The starting design is a 63-residue minibinder directed at the copper chaperone PCu(A)C from Erythrobacteraceae.

Here is the target: MKFTRFAPLALAFTTVALAGCSGEAEEAAAPAAEDVTLEVSNARLMLPAVSGRPGAIYFDVENTGEKNYAIRRADVEGASNAELHGSMEMDGQMMMDSVGQILVNAGESESLEPGGFHVMVFDLDPALEAGGSTEMTLTVVGGKTKTFPVEIRAAGDER

And here is the binder: RRISTEAWDLAFEILEEEAERLGGKLEMFFVYYEDSEDPDEKVLVLFFKINGRDERIELEVPA

The two are predicted to dock like this:
């Protein structure tokens, strides 16, 4: 089955000179086609017990909008690289594995928790200390980003 | 190995359209490259689940 995609030509009647009254910047004239409707909470970085090992970031995310999002990249201040990781059960055993994306459909939530999805962070800056904070930026398919603070916790300070 | 921004956009658009066509929702997906018989091309593989069924779409794209 094949089909040709044509956008029908829209007829625009724009010959009328409008009075130059634009509404005040009520809606910031050209909002991004869609703001990213991912709301992040409880974001925390668990420092490794052994300096030089990777840390892990967990958070909750809720999609409050009507579009689906796929998180495809993470960047963390104070880390040289960050990877999305998931746990996969095989033959009754948990396996950690790198994933390419995390899907958060409209109206749904995901929780990144120990034993599930998480963000592994590498080459942590020694200046990152428990009780401090850093920032994380998630990139979704389409290129939009979401940036939020991440609380830094000591190794073994699970919650 | 790395999926370009354009390939991610194309893949997600295709899968969202497929979910709409089937009256379902995209439940999970993976996107990766495989080699093509044509050395100037590669295959973008979309592996996905809609309505509880695993599905696969292959697209030949420039290498």
């Amino acid at each position: 089955m094949k089909f040709t995609r044509f956008a029908p030509l829209a007829l625009a009647f724009t010959t009328v000179a409008l009075a130059g009254c634009s509404g005040e910047a009520e809606e910031a004239a050209a909002p991004a086609a869609e703001d990213v409707t991912l709301e992040v909470s409880n974001a925390r970085l668990m420092l490794p017990a052994v300096s030089g090992r990777p840390g892990a970031i967990y958070f909750d995310v809720e999609n409050t909008g009507e579009k689906n999002y796929a998180i495809r990249r993470a960047d963390v201040e104070g880390a040289s690289n960050a990877e999305l990781h998931g746990s996969m059960e095989m033959d009754g055993q948990m396996m950690m594995d790198s994933v390419g994306q995390i899907l958060v459909n409209a109206g749904e939530s995901e929780s990144l928790e120990p034993g599930g999805f998480h963000v592994m962070v590498f080459d942590l800056d020694p200046a990152l200390e428990a009780g401090g904070s850093t920032e994380m930026t998630l990139t979704v398919v389409g290129g939009k980003t979401k940036t939020f603070p991440v609380e830094i916790r000591a190794a073994g300070d699970e919650r | 190995r790395r999926i370009s921004t354009e390939a991610w956009d194309l893949a997600f658009e295709i899968l969202e359209e497929e979910a709409e066509r089937l009256g379902g929702k995209l439940e999970m997906f993976f996107v990766y490259y495989e080699d093509s018989e044509d050395p100037d091309e590669k295959v973008l593989v979309l592996f996905f689940k809609i309505n509880g069924r695993d599905e696969r779409i292959e697209l030949e794209v420039p290498a």

Every structure and binding outcome we discuss is a computational estimate, with no measurement behind it.

The binder's first helix sets two aromatic rings on the target, W8 against R72, G100, Q101 and V141, and F12 against N68, Y69, A70, L103 and V141. Beside them, D9 hydrogen-bonds to the backbone of target G142, and E16 to target N68. In the next loop, K25 forms a salt bridge with target E108, while L26 rests on target L103 and makes a backbone hydrogen bond to N105. On the first strand, F29 covers target A70 and Q101, with a backbone hydrogen bond to the latter.

Each mutant is built on the best design so far, the incumbent, and judged against it. Substitutions always refer to the binder.

## Mutant 1: F12N+F30Q

F12N+F30Q is predicted to destabilize the complex, and we discard it. No reliable pose emerges. Losing the well-packed F12 ring is a plausible cause, since F30 only grazes target Q101, but we cannot separate the two substitutions.

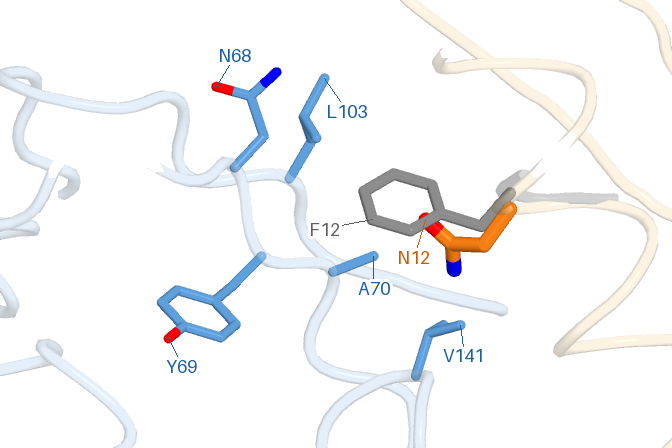
F12N overlaid on the earlier pose near target A70, L103 and V141, with the old side chain gray, the new orange and target residues blue. Throughout, dashed lines are the polar contacts of just the one model drawn; the text counts only contacts that most of the models share.

## Mutant 2: F30Y

F30Y leaves predicted stability about the same, so the incumbent stays. Tyrosine reaches target M88, V99 and G100, but binder F12 loses target Y69, and the extra packing brings no clear benefit.

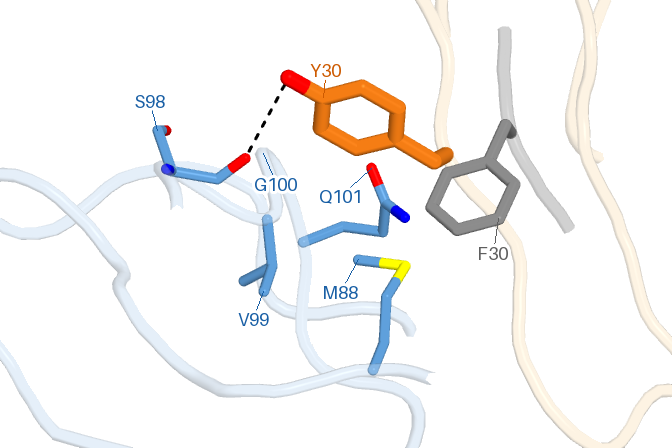
F30Y beside target M88, V99 and G100.

## Mutant 3: M28Q

M28Q is predicted to stabilize the complex and becomes the incumbent. On the first strand, methionine only brushes target L103. Glutamine lies against target M88 instead, and binder F29 picks up L103, which suggests a better-seated strand.

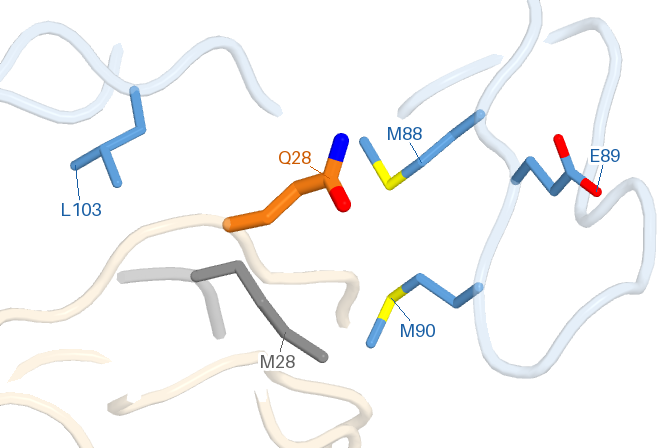
M28Q with target M88 and L103.

## Mutant 4: F48Q

For F48Q, the prediction is a destabilized complex, so we keep phenylalanine. The mutant's placement is uncertain, and F48's marginal contact with target M90 explains little. Perhaps this second-strand ring supports the binder's own fold.

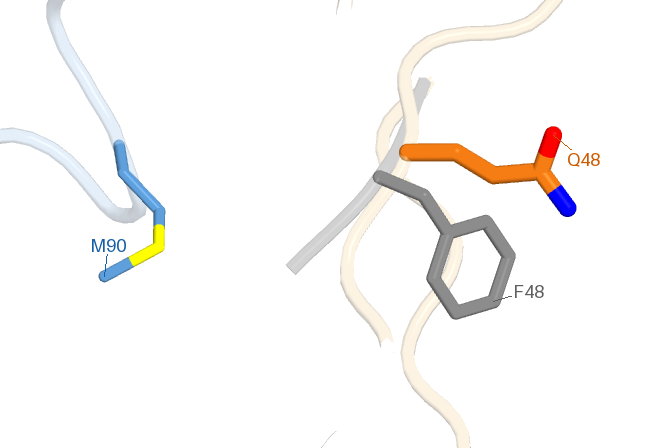
F48Q near target M90.

## Mutant 5: F12Y+D54N

F12Y+D54N is predicted to destabilize the complex severely, leaving no dependable pose, and is dropped. Tyrosine adds a hydroxyl to a well-surrounded ring. Asparagine removes a charge from third-strand D54, which touches target M90 and hydrogen-bonds to the backbone of the like-charged D91. Either change could be responsible.

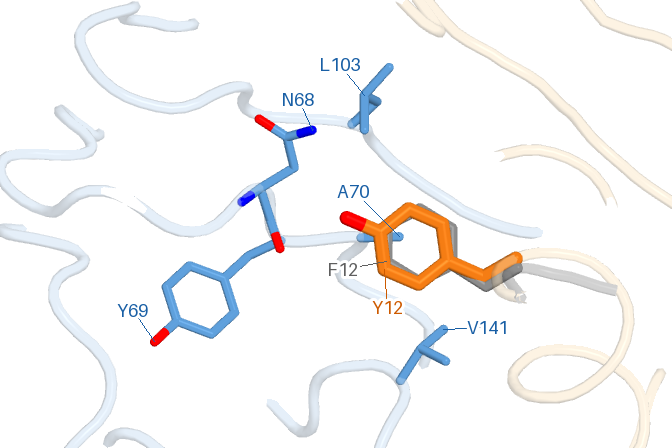
F12Y overlaid on the earlier pose, among target N68, A70 and L103.

## Mutant 6: W8H+F48W

W8H+F48W destabilizes the modelled complex, and the incumbent holds. Histidine offers target R72 and V141 less surface than tryptophan, while position 48 gains bulk. Without a trustworthy pose, we cannot say which matters.

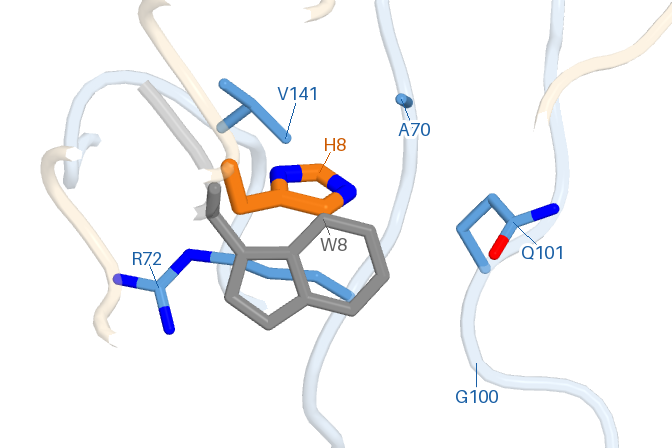
W8H overlaid on the earlier pose, near target R72, Q101 and V141.

## Mutant 7: F47L

F47L makes little difference to predicted stability and is not kept. The smaller second-strand side chain nearly lets go of target M90, while binder Q28 gains contact with it, possibly compensating.

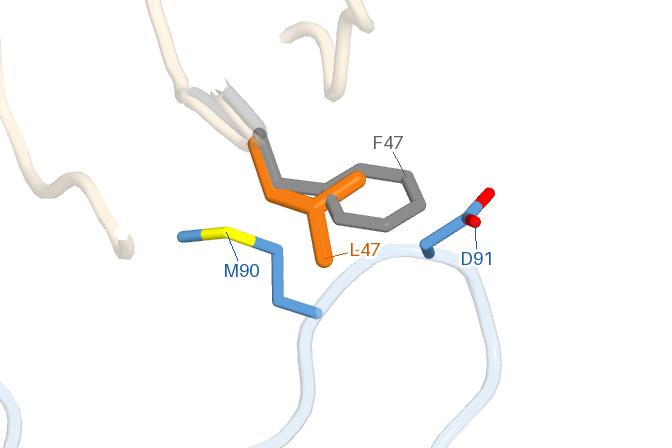
F47L near target M90 and D91, with the old binder overlaid on the new pose.

## Mutant 8: W8Y+F29N

A large destabilization is predicted for W8Y+F29N, so we set it aside. The binder cannot be placed with confidence. Both original rings lie against target Q101, and shrinking them together may loosen helix and strand at once.

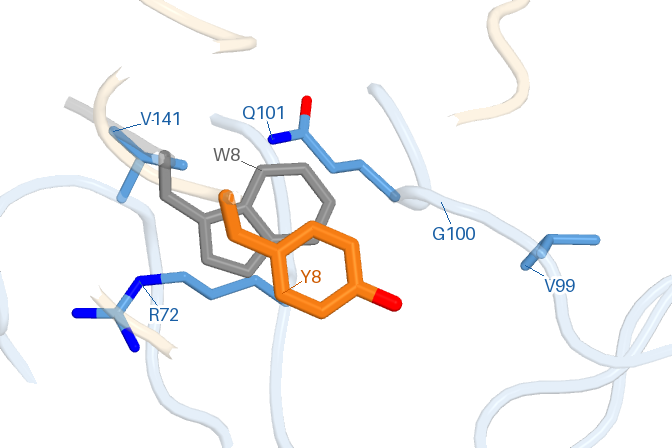
W8Y beside target R72, G100 and Q101.

## Mutant 9: K49R

K49R is predicted to stabilize the complex, and we carry it forward with M28Q. On the second strand, lysine hardly reaches target M90, whereas arginine hydrogen-bonds to the backbone of target E89. The charge is unchanged, so the gain probably reflects arginine's reach and its several hydrogen-bond donors.

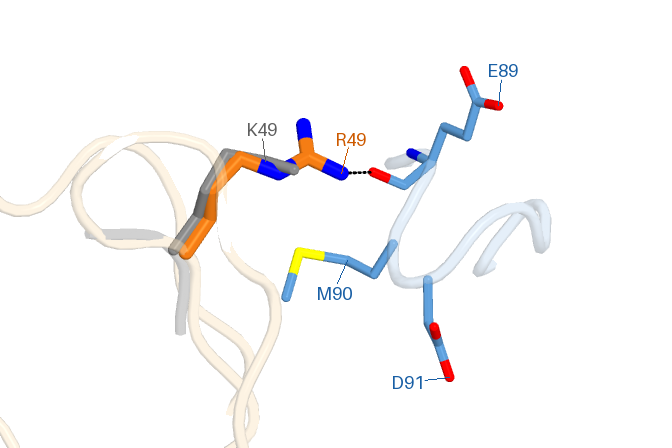
K49R with target E89, M90 and D91.

## Mutant 10: F47L

On the new incumbent, F47L is again predicted to be neutral, and we leave it out. Phenylalanine now touches target M90, D91 and M95. Leucine keeps only M90, so the other two contacts seem dispensable.

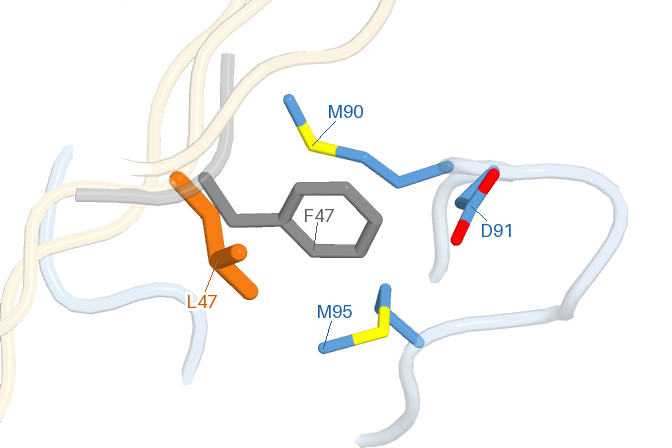
F47L beside target M90, D91 and M95.

## Mutant 11: W8E

W8E is predicted to destabilize the complex, so tryptophan stays. Glutamate makes a salt bridge with target R72 and a hydrogen bond to Q101, and binder T5 and D9 also engage R72. But position 8 loses target G100, binder F47 loses target D91, and binder F29 loses both target L103 and its backbone bond to Q101. Complementary charge apparently cannot replace the broad ring.

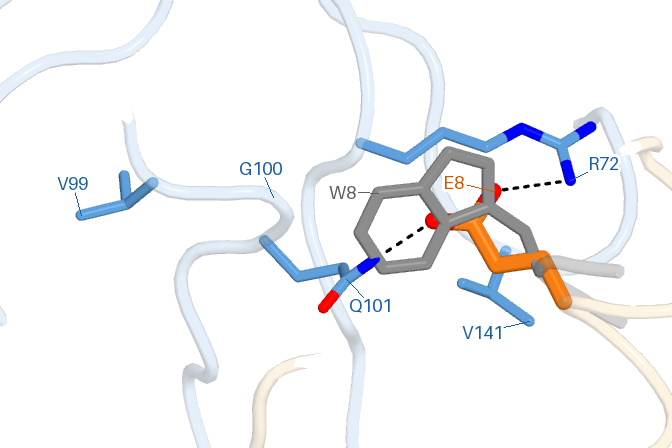
W8E facing target R72, Q101 and V141.

## Mutant 12: F30P+F47L

F30P+F47L sharply destabilizes the modelled complex and is rejected, with no reliable pose. In the incumbent, F30 lies on target M88, M95 and V99. Since F47L alone is neutral, suspicion falls on proline, which removes that aromatic surface and lacks the backbone NH used in strand pairing.

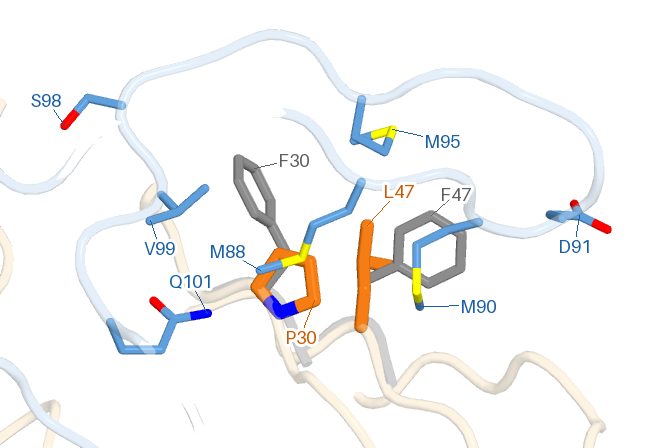
F30P+F47L overlaid on the earlier pose, near target M88, M90, M95 and V99.

## Mutant 13: F12Y

By itself, F12Y is predicted to destabilize the complex greatly, and we retain phenylalanine. No convincing pose remains, so we can only infer that the site formed by target N68, A70, L103 and V141 cannot accommodate a hydroxyl. This substitution would suffice to explain mutant 5.

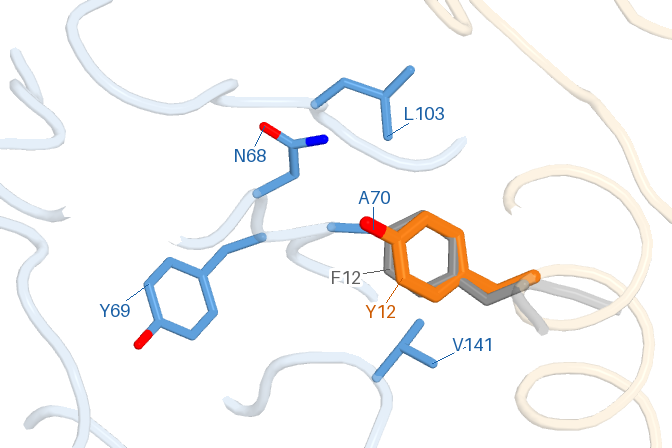
F12Y among target N68, A70, L103 and V141.

## Mutant 14: R49K+D54R

With R49K+D54R, we see strong predicted destabilization and keep neither. The hydrogen bonds to the backbones of target E89 and D91 vanish, as does binder F29's to target Q101, and binder positions 47 and 54 stop packing against D91. Reversing K49R likely costs something, and R54 forms no salt bridge with D91 despite its opposite charge.

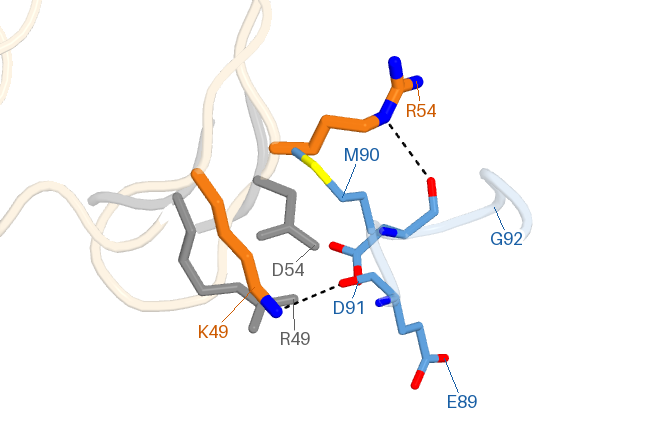
R49K+D54R beside target E89, M90 and D91.

## Mutant 15: W8Y

W8Y alone is predicted to destabilize the complex heavily, so the incumbent stands. Tyrosine merely skims target R72, G100 and Q101 and loses V141, while binder F29 loses target L103. Binder T5 and D9 gain packing, but a single ring seems too small to span this patch.

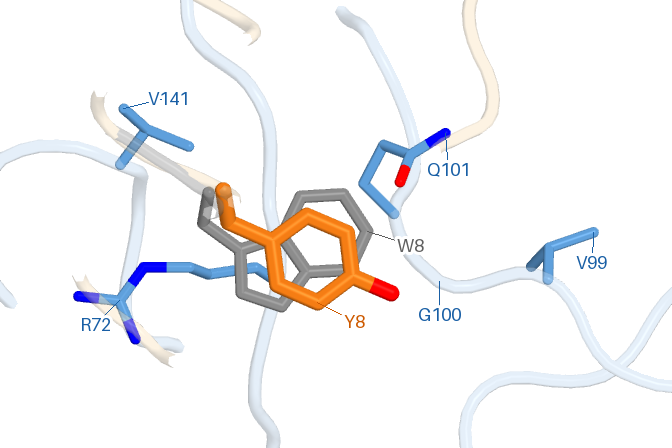
W8Y with target R72, G100, Q101 and V141.

## Mutant 16: F30Y+F47L

F30Y+F47L is predicted to stabilize the complex substantially, and both substitutions join the incumbent. Binder Y30 keeps target M88 and V99, and L47 keeps target M90. Both give up target M95, and L47 also leaves D91, so the contacts do not explain the gain. Each substitution is neutral alone, which suggests cooperation, although the lone F30Y comparison comes before M28Q and K49R.

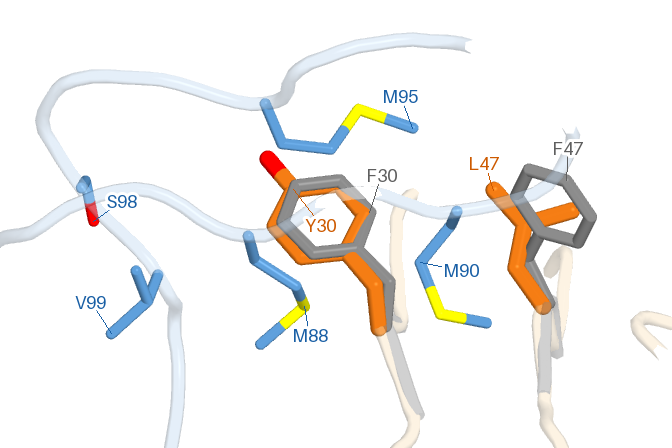
F30Y+F47L near target M88, M90 and V99, with the old binder overlaid on the new pose.

## Mutant 17: L26Y

L26Y brings a large predicted destabilization and goes no further. Its pose is uncertain. Leucine fits against target L103 while its backbone bonds to target N105, and a bulkier ring may upset that arrangement of the loop.

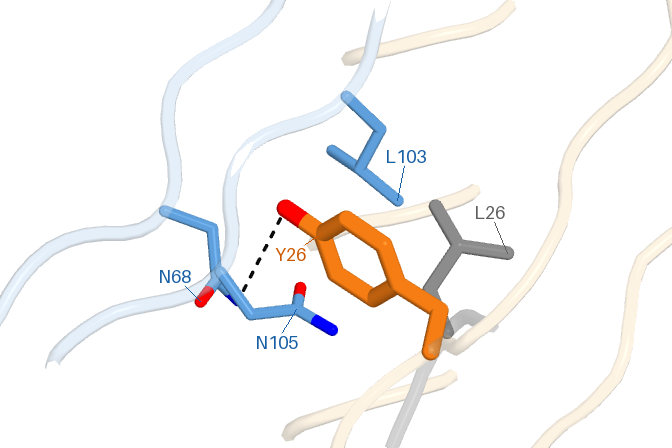
L26Y near target N68, L103 and N105.

## Mutant 18: Q28S+Y30F

Q28S+Y30F is predicted to destabilize the complex severely, and we drop it. Serine keeps target M88 but loses M90. Binder F30 trades target V99 for M90 and M95, and L47 also picks up M95. Covering more methionine is evidently not enough, though neither substitution can be blamed individually.

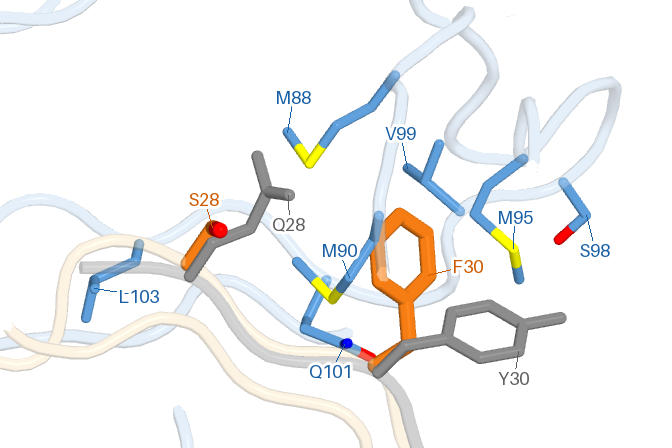
Q28S+Y30F with target M88, M90, M95 and V99.

## Mutant 19: Q28V

Q28V destabilizes the modelled complex, so glutamine remains. Valine still touches target M88 and M90, but binder Y30 loses M88. The short, branched side chain may alter how the strand sits.

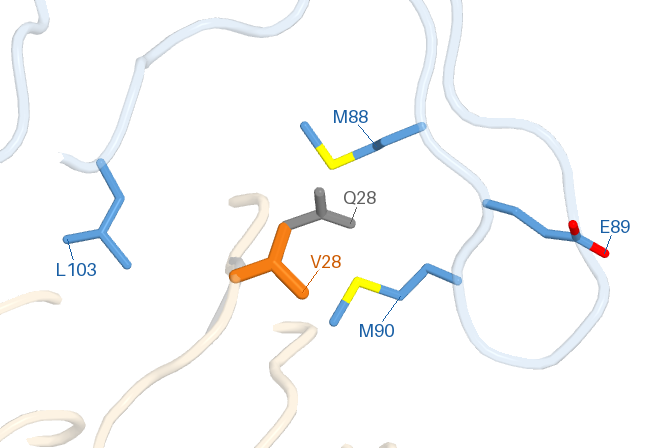
Q28V beside target M88 and M90.

## What this target wants

The best design overall is mutant 16, carrying M28Q+F30Y+F47L+K49R, and its complex is predicted to be far more stable than the starting one.

Here is its sequence: RRISTEAWDLAFEILEEEAERLGGKLEQFYVYYEDSEDPDEKVLVLLFRINGRDERIELEVPA

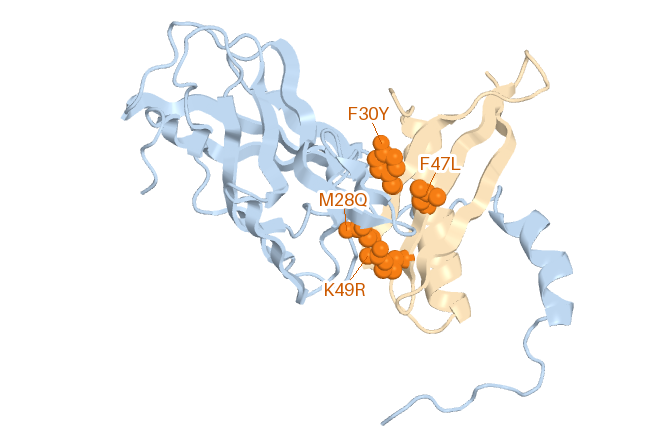
The final complex, with the target pale blue, the binder pale orange and side chains that differ from the start as orange spheres.

On the binder's helix, the predictions favor two specific aromatics: tryptophan at 8, spanning target R72, G100, Q101 and V141, and phenylalanine at 12, against target A70, L103 and V141. Binder L26 and F29 extend this surface, combining packing with backbone hydrogen bonds. The polar contacts of binder D9, E16 and K25 persist, though no mutant tests them.

Along target M88 to D91, the predictions favor glutamine at 28, tyrosine at 30 together with leucine at 47, and arginine at 49 bonding to the target backbone. Binder D54 makes a similar bond, but is never varied alone.

They argue against smaller residues at 8, tyrosine at 12 or 26, valine at 28, glutamine at 48 and, probably, proline at 30. In these models, close fit and hydrogen bonds involving the backbone seem to count for more than pairing opposite charges or simply adding contacts.